User: The target is large ribosomal subunit protein uL11B from Halalkalibacterium halodurans.

Target sequence: MEKVIKQIVTINLEAGKANPAKVGKDLAPTGINLLGFCNQYNEMTKLQLGLVVPAKITIYEDRSFNVKLKTPPAAFLLKKYAGVEKGAAQPGKEVVGSITTQQLRTIAEIKLPDLNTTSIDRAMKIIAGTARNMGINIEDD

Starting minibinder: DIEELIEEAEEKLYYLKNPRDQMEEFKEMNPEELSEEDREELIEILEEFAEEAEEQYRELLEEIERERRRNQ

Computed backbone of the complex, before any changes:
Amino acid sequence: MEKVIKQIVTINLEAGKANPAKVGKDLAPTGINLLGFCNQYNEMTKLQLGLVVPAKITIYEDRSFNVKLKTPPAAFLLKKYAGVEKGAAQPGKEVVGSITTQQLRTIAEIKLPDLNTTSIDRAMKIIAGTARNMGINIEDD
Amino acid sequence: DIEELIEEAEEKLYYLKNPRDQMEEFKEMNPEELSEEDREELIEILEEFAEEAEEQYRELLEEIERERRRNQ
């Protein structure tokens, strides 16, 4: 028996830090159990603390829901690995941090399931482009 | 068609009652799980939503009454 989808909501949340107040504005109109969602999200993301892990919430007509996690945004991963809080005000001229090629590969591997490619080399180029737009250099070796 | 209106009213009643049931749960949470500031903000959000649903529910009841008069 297939459930009928009522709506799909995607929200950006910090891993392990969902609470009803943070999601109430977005999710109260959906009629789902807010605390139930928050508890499930926090359990699903307990090993990813410090990351933004977007949640895709599929809500069915019986008000049950399914949560599917997306990978953290590339910008957050790059800032985390480079040790910076914000990107450059003038990308390309201002460098705020750096990562190694190995760290770039690690980020690309994390992002690969959400990227429209199966090639790690292409994923690395995509992430490198994002790093350049933020003022984060890629250092060899 | 009155059956469709009754079904809509039953759905709207859920959206009126569900936020209020959740508010009762959140009022019982201790501050370590939900801060007082977050609780007050959340209750305000849920109350506003419940009030909107209540108005819509009352409108549906009036529509049901009008439909019954039309069918007499």
């Amino acid at each position: 028996m297939e459930k009928v989808i009522k709506q799909i909501v995607t929200i950006n949340l910090e891993a392990g830090k969902a609470n009803p107040a943070k999601v109430g504005k977005d999710l109260a109109p959906t009629g789902i159990n807010l605390l139930g969602f928050c508890n499930q999200y926090n359990e699903m993301t307990k090993l990813q603390l410090g990351l933004v892990v977007p949640a895709k919430i599929t809500i069915y007509e019986d008000r049950s829901f399914n949560v599917k996690l997306k990978t953290p945004p590339a910008a957050f991963l790059l800032k985390k690995y480079a040790g910076v809080e914000k990107g450059a005000a003038q990308p390309g001229k201002e460098v705020v941090g750096s990562i190694t090629t190995q760290q770039l590969r690690t980020i690309a591997e994390i992002k690969l399931p959400d990227l429209n490619t199966t090639s790690i080399d292409r994923a690395m180029k995509i992430i490198a482009g994002t790093a350049r737009n933020m003022g984060i250099n890629i250092e060899d070796d | 068609d009155i059956e469709e209106l009754i079904e809509e009213a039953e759905e709207k009643l859920y959206y009126l009652k569900n936020p209020r049931d959740q508010m009762e749960e959140f009022k019982e949470m201790n501050p370590e799980e939900l801060s007082e500031e977050d609780r007050e903000e959340l209750i305000e959000i849920l109350e506003e939503f419940a009030e909107e649903a209540e108005e819509q529910y009352r409108e549906l009841l009036e529509e049901i009454e009008r439909e019954r008069r039309r069918n007499q």

All structures and binding outcomes here are computed predictions, not assay results.

How does Y14F+F26W, in the binder's first helix, compare with the starting sequence in predicted affinity? The start has no reliable pose, so neither old residue has assignable contacts.

Advisor: It is predicted to fall short. The mutant has no reliable pose either, so contacts cannot explain why. The start remains the parent sequence.

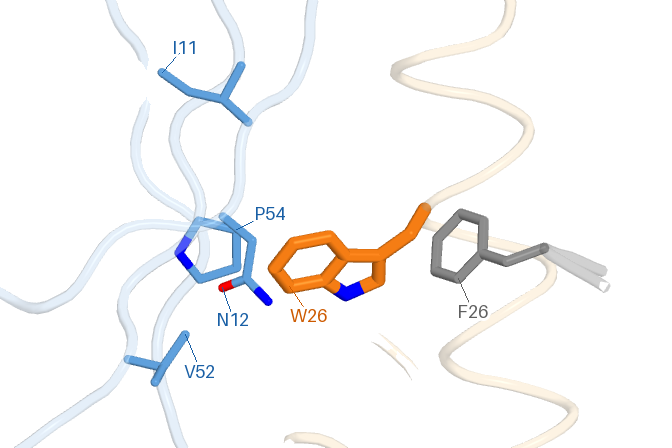
F26W near target I11, N12, V52 and P54, with the old binder overlaid on the new pose (old side chain gray, new orange, target residues blue). Throughout, dashed lines are the polar contacts of just the one model drawn; the discussion ignores those that don't recur across predictions.

User: Does E25V+L42V, one change per helix, raise, lower or preserve binding? Again, the old contacts are unknown.

Advisor: It raises predicted binding and becomes the parent sequence. A defined pose appears, with binder V42 against target P20 and binder V25 grazing target L35. Compact nonpolar side chains plausibly suit this hydrophobic patch, though either change could be responsible.

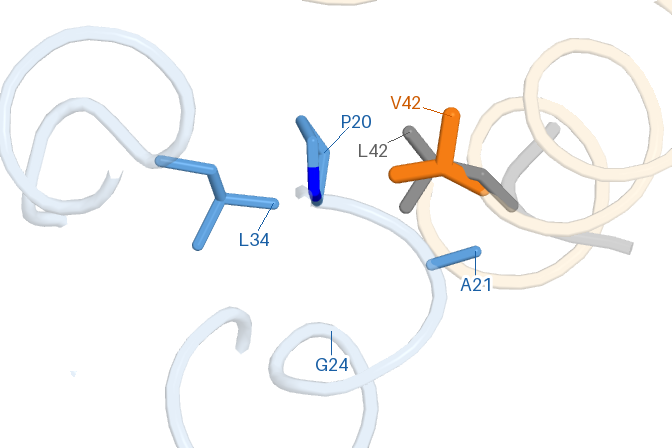
L42V beside target P20, A21, G24 and L34.

User: Is E11D+P19L a predicted improvement? In the first helix, E11 forms a salt bridge with target K6, while P19 has no consistent partner.

Advisor: Yes, a predicted improvement, and both changes carry forward. Binder D11 pairs with target K6 and R63, and binder L19 brushes target A28. Binder Y15 and N18 gain hydrogen bonds to the target backbone at A28 and G31 respectively, and Y15 meets target P29. Binder Y14 loses its bond to G31, and binder L34 leaves target N19. The extra charge pairing may help, as may removing a proline from a helix.

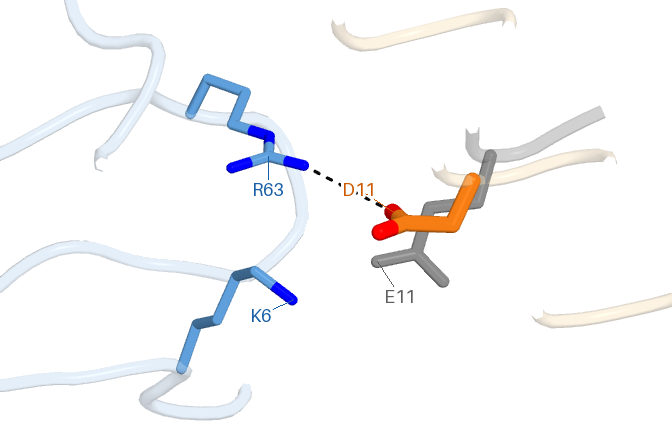
E11D with target K6 and R63.

User: How does L34Y+D38H compare with the parent sequence? Binder L34, in the loop, rests on target P20, and binder D38, in the second helix, on target A21.

Advisor: Its predicted affinity falls short. Both new residues keep those contacts, Y34 adds a hydrogen bond to the target's A21 backbone, and binder Y14 settles against target D62. However, binder N18 loses its bond to target G31, and binder F26 leaves target L35. The larger rings may nudge the binder out of position.

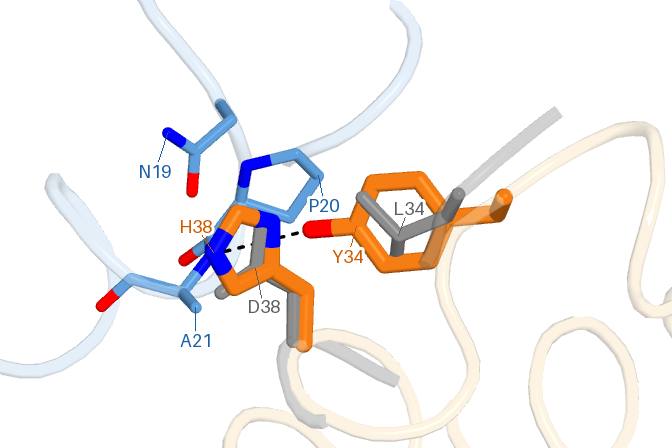
L34Y+D38H with target N19, P20 and A21.

User: Does K17Q+N18S raise, lower or preserve binding? In the first helix, K17 has no lasting contact, and N18 hydrogen-bonds to the backbone of target G31.

Advisor: It roughly preserves predicted binding, and the parent sequence stays. Binder S18 makes the same bond, and binder L34 regains target N19. A small hydroxyl seems able to stand in for the amide.

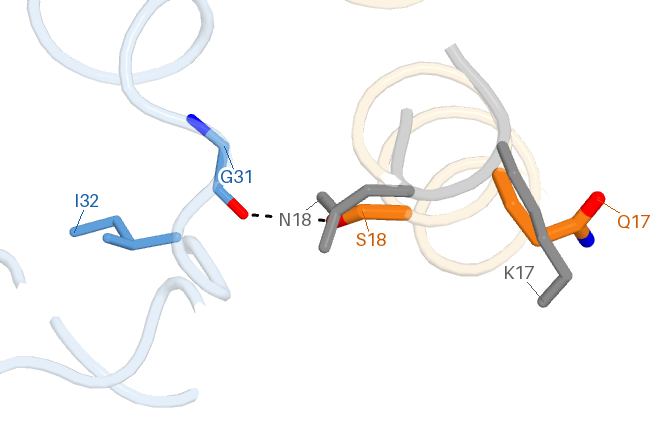
K17Q+N18S with target G31 and I32.

User: Is Y15F+I43V an improvement? First-helix Y15 lies against target A28, P29 and G31 and hydrogen-bonds to the A28 backbone. Binder I43 has no regular partner.

Advisor: No, a predicted step backward. Binder F15 keeps target P29 and G31 but, lacking a hydroxyl, cannot bond to A28. The links from binder D11 to target R63 and from binder N18 to target G31 also go, despite added packing elsewhere. The hydroxyl probably helps seat the helix, although I43V may share the blame.

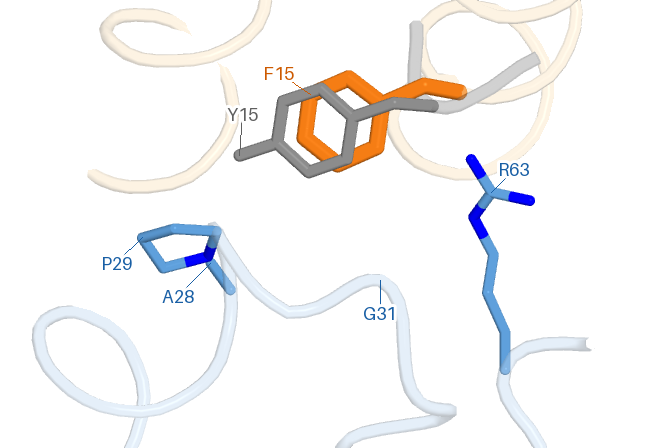
Y15F with target A28, P29, G31 and R63.

User: How does Y15L+V42W compare? It replaces that same tyrosine and the second-helix valine resting on target P20.

Advisor: It falls slightly short in predicted affinity. Binder L15 retains only target P29, while binder W42 spreads over target N19, P20, A21 and L35. Binder L34, D38 and I45 lose packing on target P20, A21 and K25 respectively, suggesting that tryptophan gains its surface at its neighbors' expense.

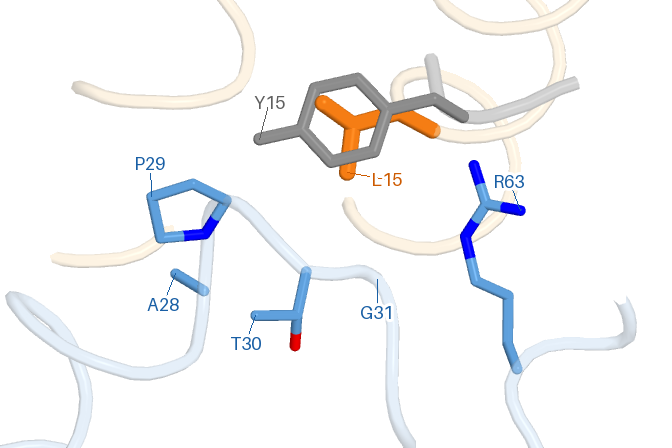
Y15L with target A28, P29, T30, G31 and R63.

User: What does M29W+L34Y do to binding? In the binder's loop, M29 touches target L35, and L34 touches target P20.

Advisor: It lowers predicted binding. Binder W29 covers target P20 and L35, while binder Y34 contacts target N19 and P20 and bonds to the A18 backbone. Binder D38 adds a bond to target N19, but binder N18 loses its bond to target G31. Both L34Y mutants lose that bond and fare worse, hinting that loop bulk shifts the binder, though neither isolates the change.

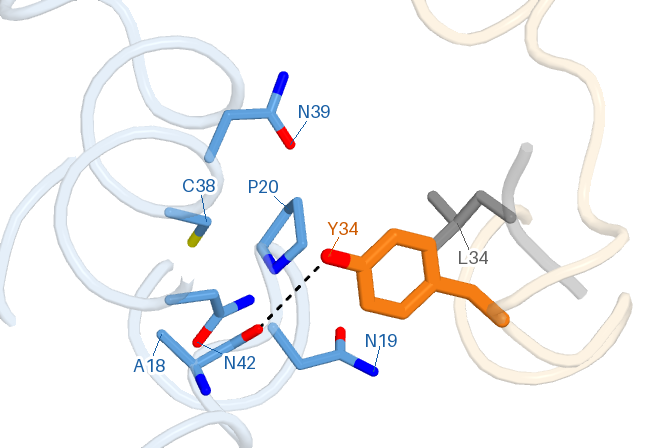
L34Y with target residues including A18, N19 and P20.

User: Is L46E+F49E an improvement? In the second helix, L46 lightly touches target A28 and L34, and F49 sits on target A28 and P29.

Advisor: No, a large predicted step backward, leaving no dependable pose. Burying two carboxylates against nonpolar side chains would strip away their water without supplying a countercharge, which is the likely cost.

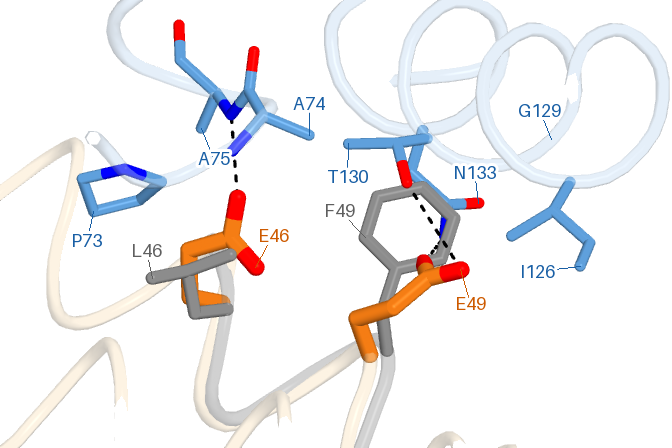
L46E+F49E, with the old binder overlaid on the new pose, near target residues including P73, A74, I126 and T130.

User: How does I45E+E54Y compare? In the second helix, I45 lies against target G24 and K25, and E54 has no stable contact.

Advisor: It is predicted to bind less well than the parent sequence. Binder E45 trades that packing for a hydrogen bond to the target's K25 backbone, with no salt bridge. Binder F26 moves from target L35 to target L34, and binder N18 loses its bond to target G31. Nonpolar cover may matter more here than a charge near the lysine.

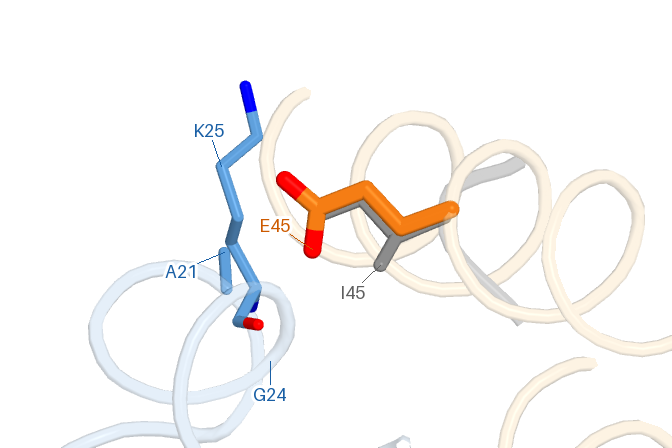
I45E with target A21, G24 and K25.

User: Does I2L+E28S raise, lower or preserve binding? Neither first-helix residue consistently touches the target.

Advisor: Predicted binding is about preserved, and the parent sequence stays. The new residues also lack steady partners, which probably explains the small effect, although binder L34 and V42 pick up target N19 and A21 respectively.

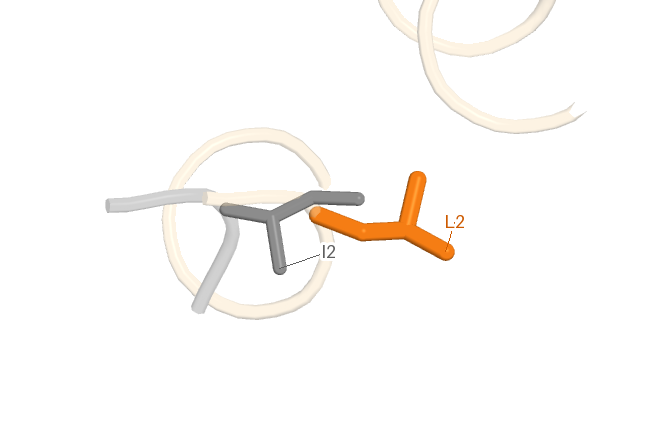
I2L, with no target residue near enough to draw.

User: Is V42Y+F49Y an improvement? Binder V42 contacts target P20, and binder F49 covers target A28 and P29.

Advisor: No, predicted binding is far worse. With no trustworthy pose, the cause is uncertain. Tyrosine may fit poorly or bury an unpaired hydroxyl at either site. Size at position 42 alone is a weak explanation, since the mutant with tryptophan there slips only slightly.

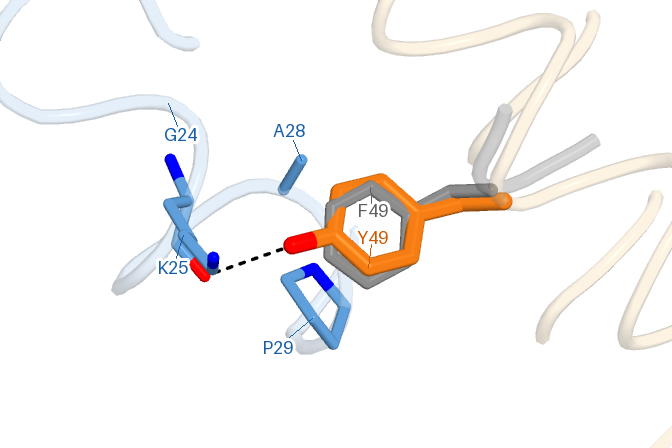
F49Y with target G24, K25, A28 and P29.

User: How does F49H+E51D compare? It replaces the same phenylalanine over target A28 and P29, plus a second-helix glutamate with no steady partner.

Advisor: It slightly outperforms the parent sequence in predicted affinity and takes its place. Binder H49 keeps both contacts, and D51 makes none. Binder Y14 and L34 gain packing on target D62 and N19 respectively, while binder N18 loses its bond to target G31. A compact ring appears sufficient at 49, but the gain cannot be assigned to either change.

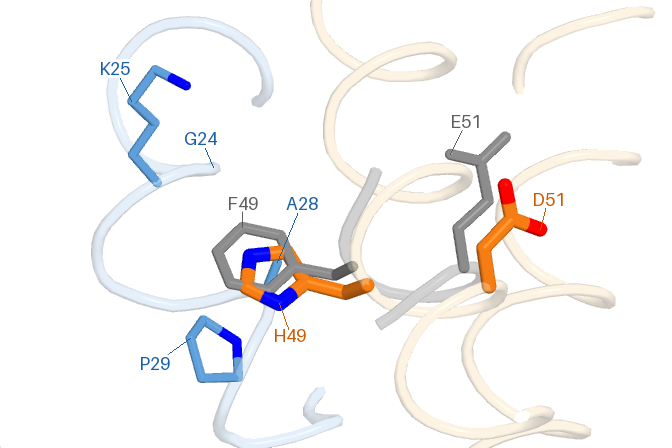
F49H+E51D with target G24, K25, A28 and P29.

User: Does Y14D+N18S raise, lower or preserve binding? Binder Y14 leans on target D62 and R63 and bonds to the D62 backbone. Binder N18 now only skims target G31 and R63.

Advisor: It about preserves predicted binding and is not carried forward. Binder D14 forms a salt bridge with target R63, and binder S18 bonds to the target's G31 backbone. These may offset the lost ring, or the ring may contribute little.

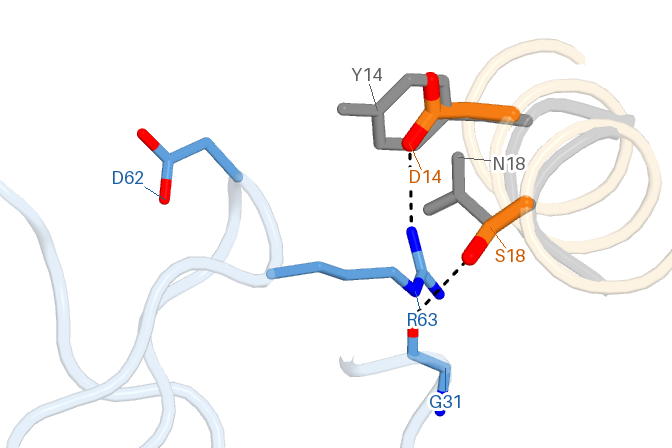
Y14D+N18S with target G31, D62 and R63.

User: Is Y14A+N18S, starting from those same contacts, an improvement?

Advisor: No, the prediction is roughly equal, and the parent sequence stays. Binder A14 scarcely reaches target R63, while binder S18 again bonds to target G31. Alongside S18, at least, position 14 seems to need neither a ring nor a salt bridge.

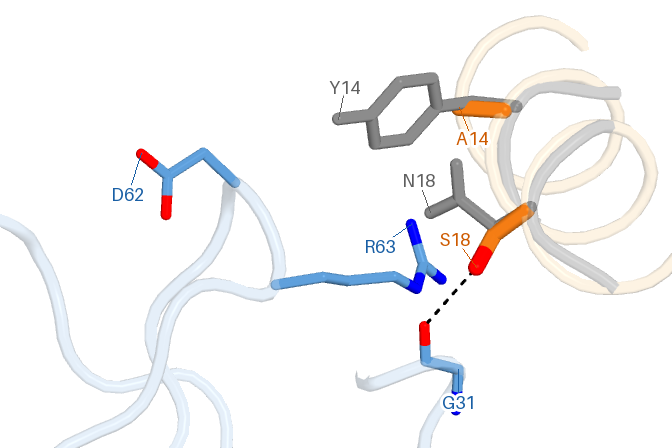
Y14A+N18S with target G31, D62 and R63.

User: How does E41M+I45H compare? In the second helix, E41 rests on target A21, and I45 on target G24 and K25.

Advisor: Its predicted affinity falls far short. Binder M41 hardly reaches target A21, though binder H45 still covers target G24 and K25. Binder Y15 switches its backbone bond from target A28 to P29, and binder F26 leaves target L35. Histidine may sit less snugly than isoleucine, but these shifts do not fully explain so large a drop.

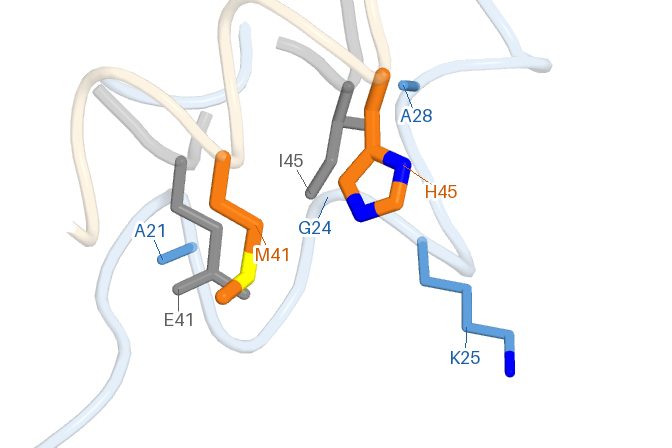
E41M+I45H with target A21, G24, K25 and A28.

User: Which design is best overall, and what does this target want from a binder?

Advisor: The best carries E11D+P19L+E25V+L42V+F49H+E51D. It is predicted to bind far better than the start, with moderate confidence in its interface.

Final sequence: DIEELIEEAEDKLYYLKNLRDQMEVFKEMNPEELSEEDREEVIEILEEHADEAEEQYRELLEEIERERRRNQ

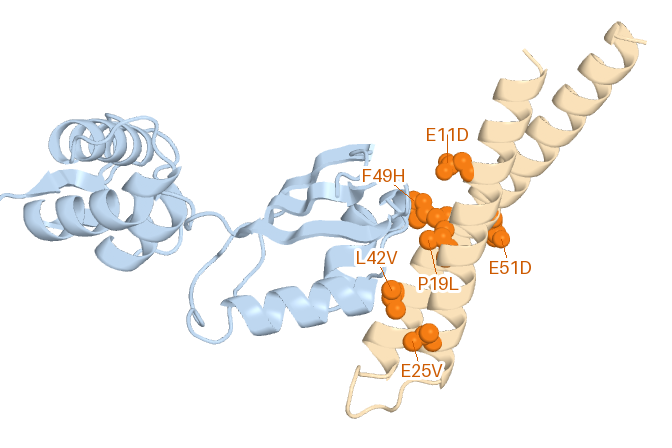
The whole final complex, with the target pale blue, the binder pale orange and side chains that differ from the start as orange spheres.

The predictions favor mostly nonpolar, modestly sized side chains along the binder's second helix: V42 on target P20, I45 on target G24 and K25, L46 on target L34, and histidine or phenylalanine at 49 over target A28 and P29. Binder F26, M29 and L34 extend that cover around target P20 and L35, while binder D38 and E41 rest on target A21.

On the binder's first helix, they favor polar anchors: aspartate at 11 for target R63, tyrosine at 15 for the target's A28 backbone, and Q22, never varied, bonding to the backbone of target I32 and L34. Binder positions 14 and 18 tolerate smaller residues.

Because the changes come in pairs, individual preferences remain inferences. With that caution, the predictions favor keeping the Y15 hydroxyl and avoiding glutamate at binder positions 45, 46 and 49, histidine at 45, tyrosines together at 42 and 49, and bulky aromatics in the loop, even where they add contacts.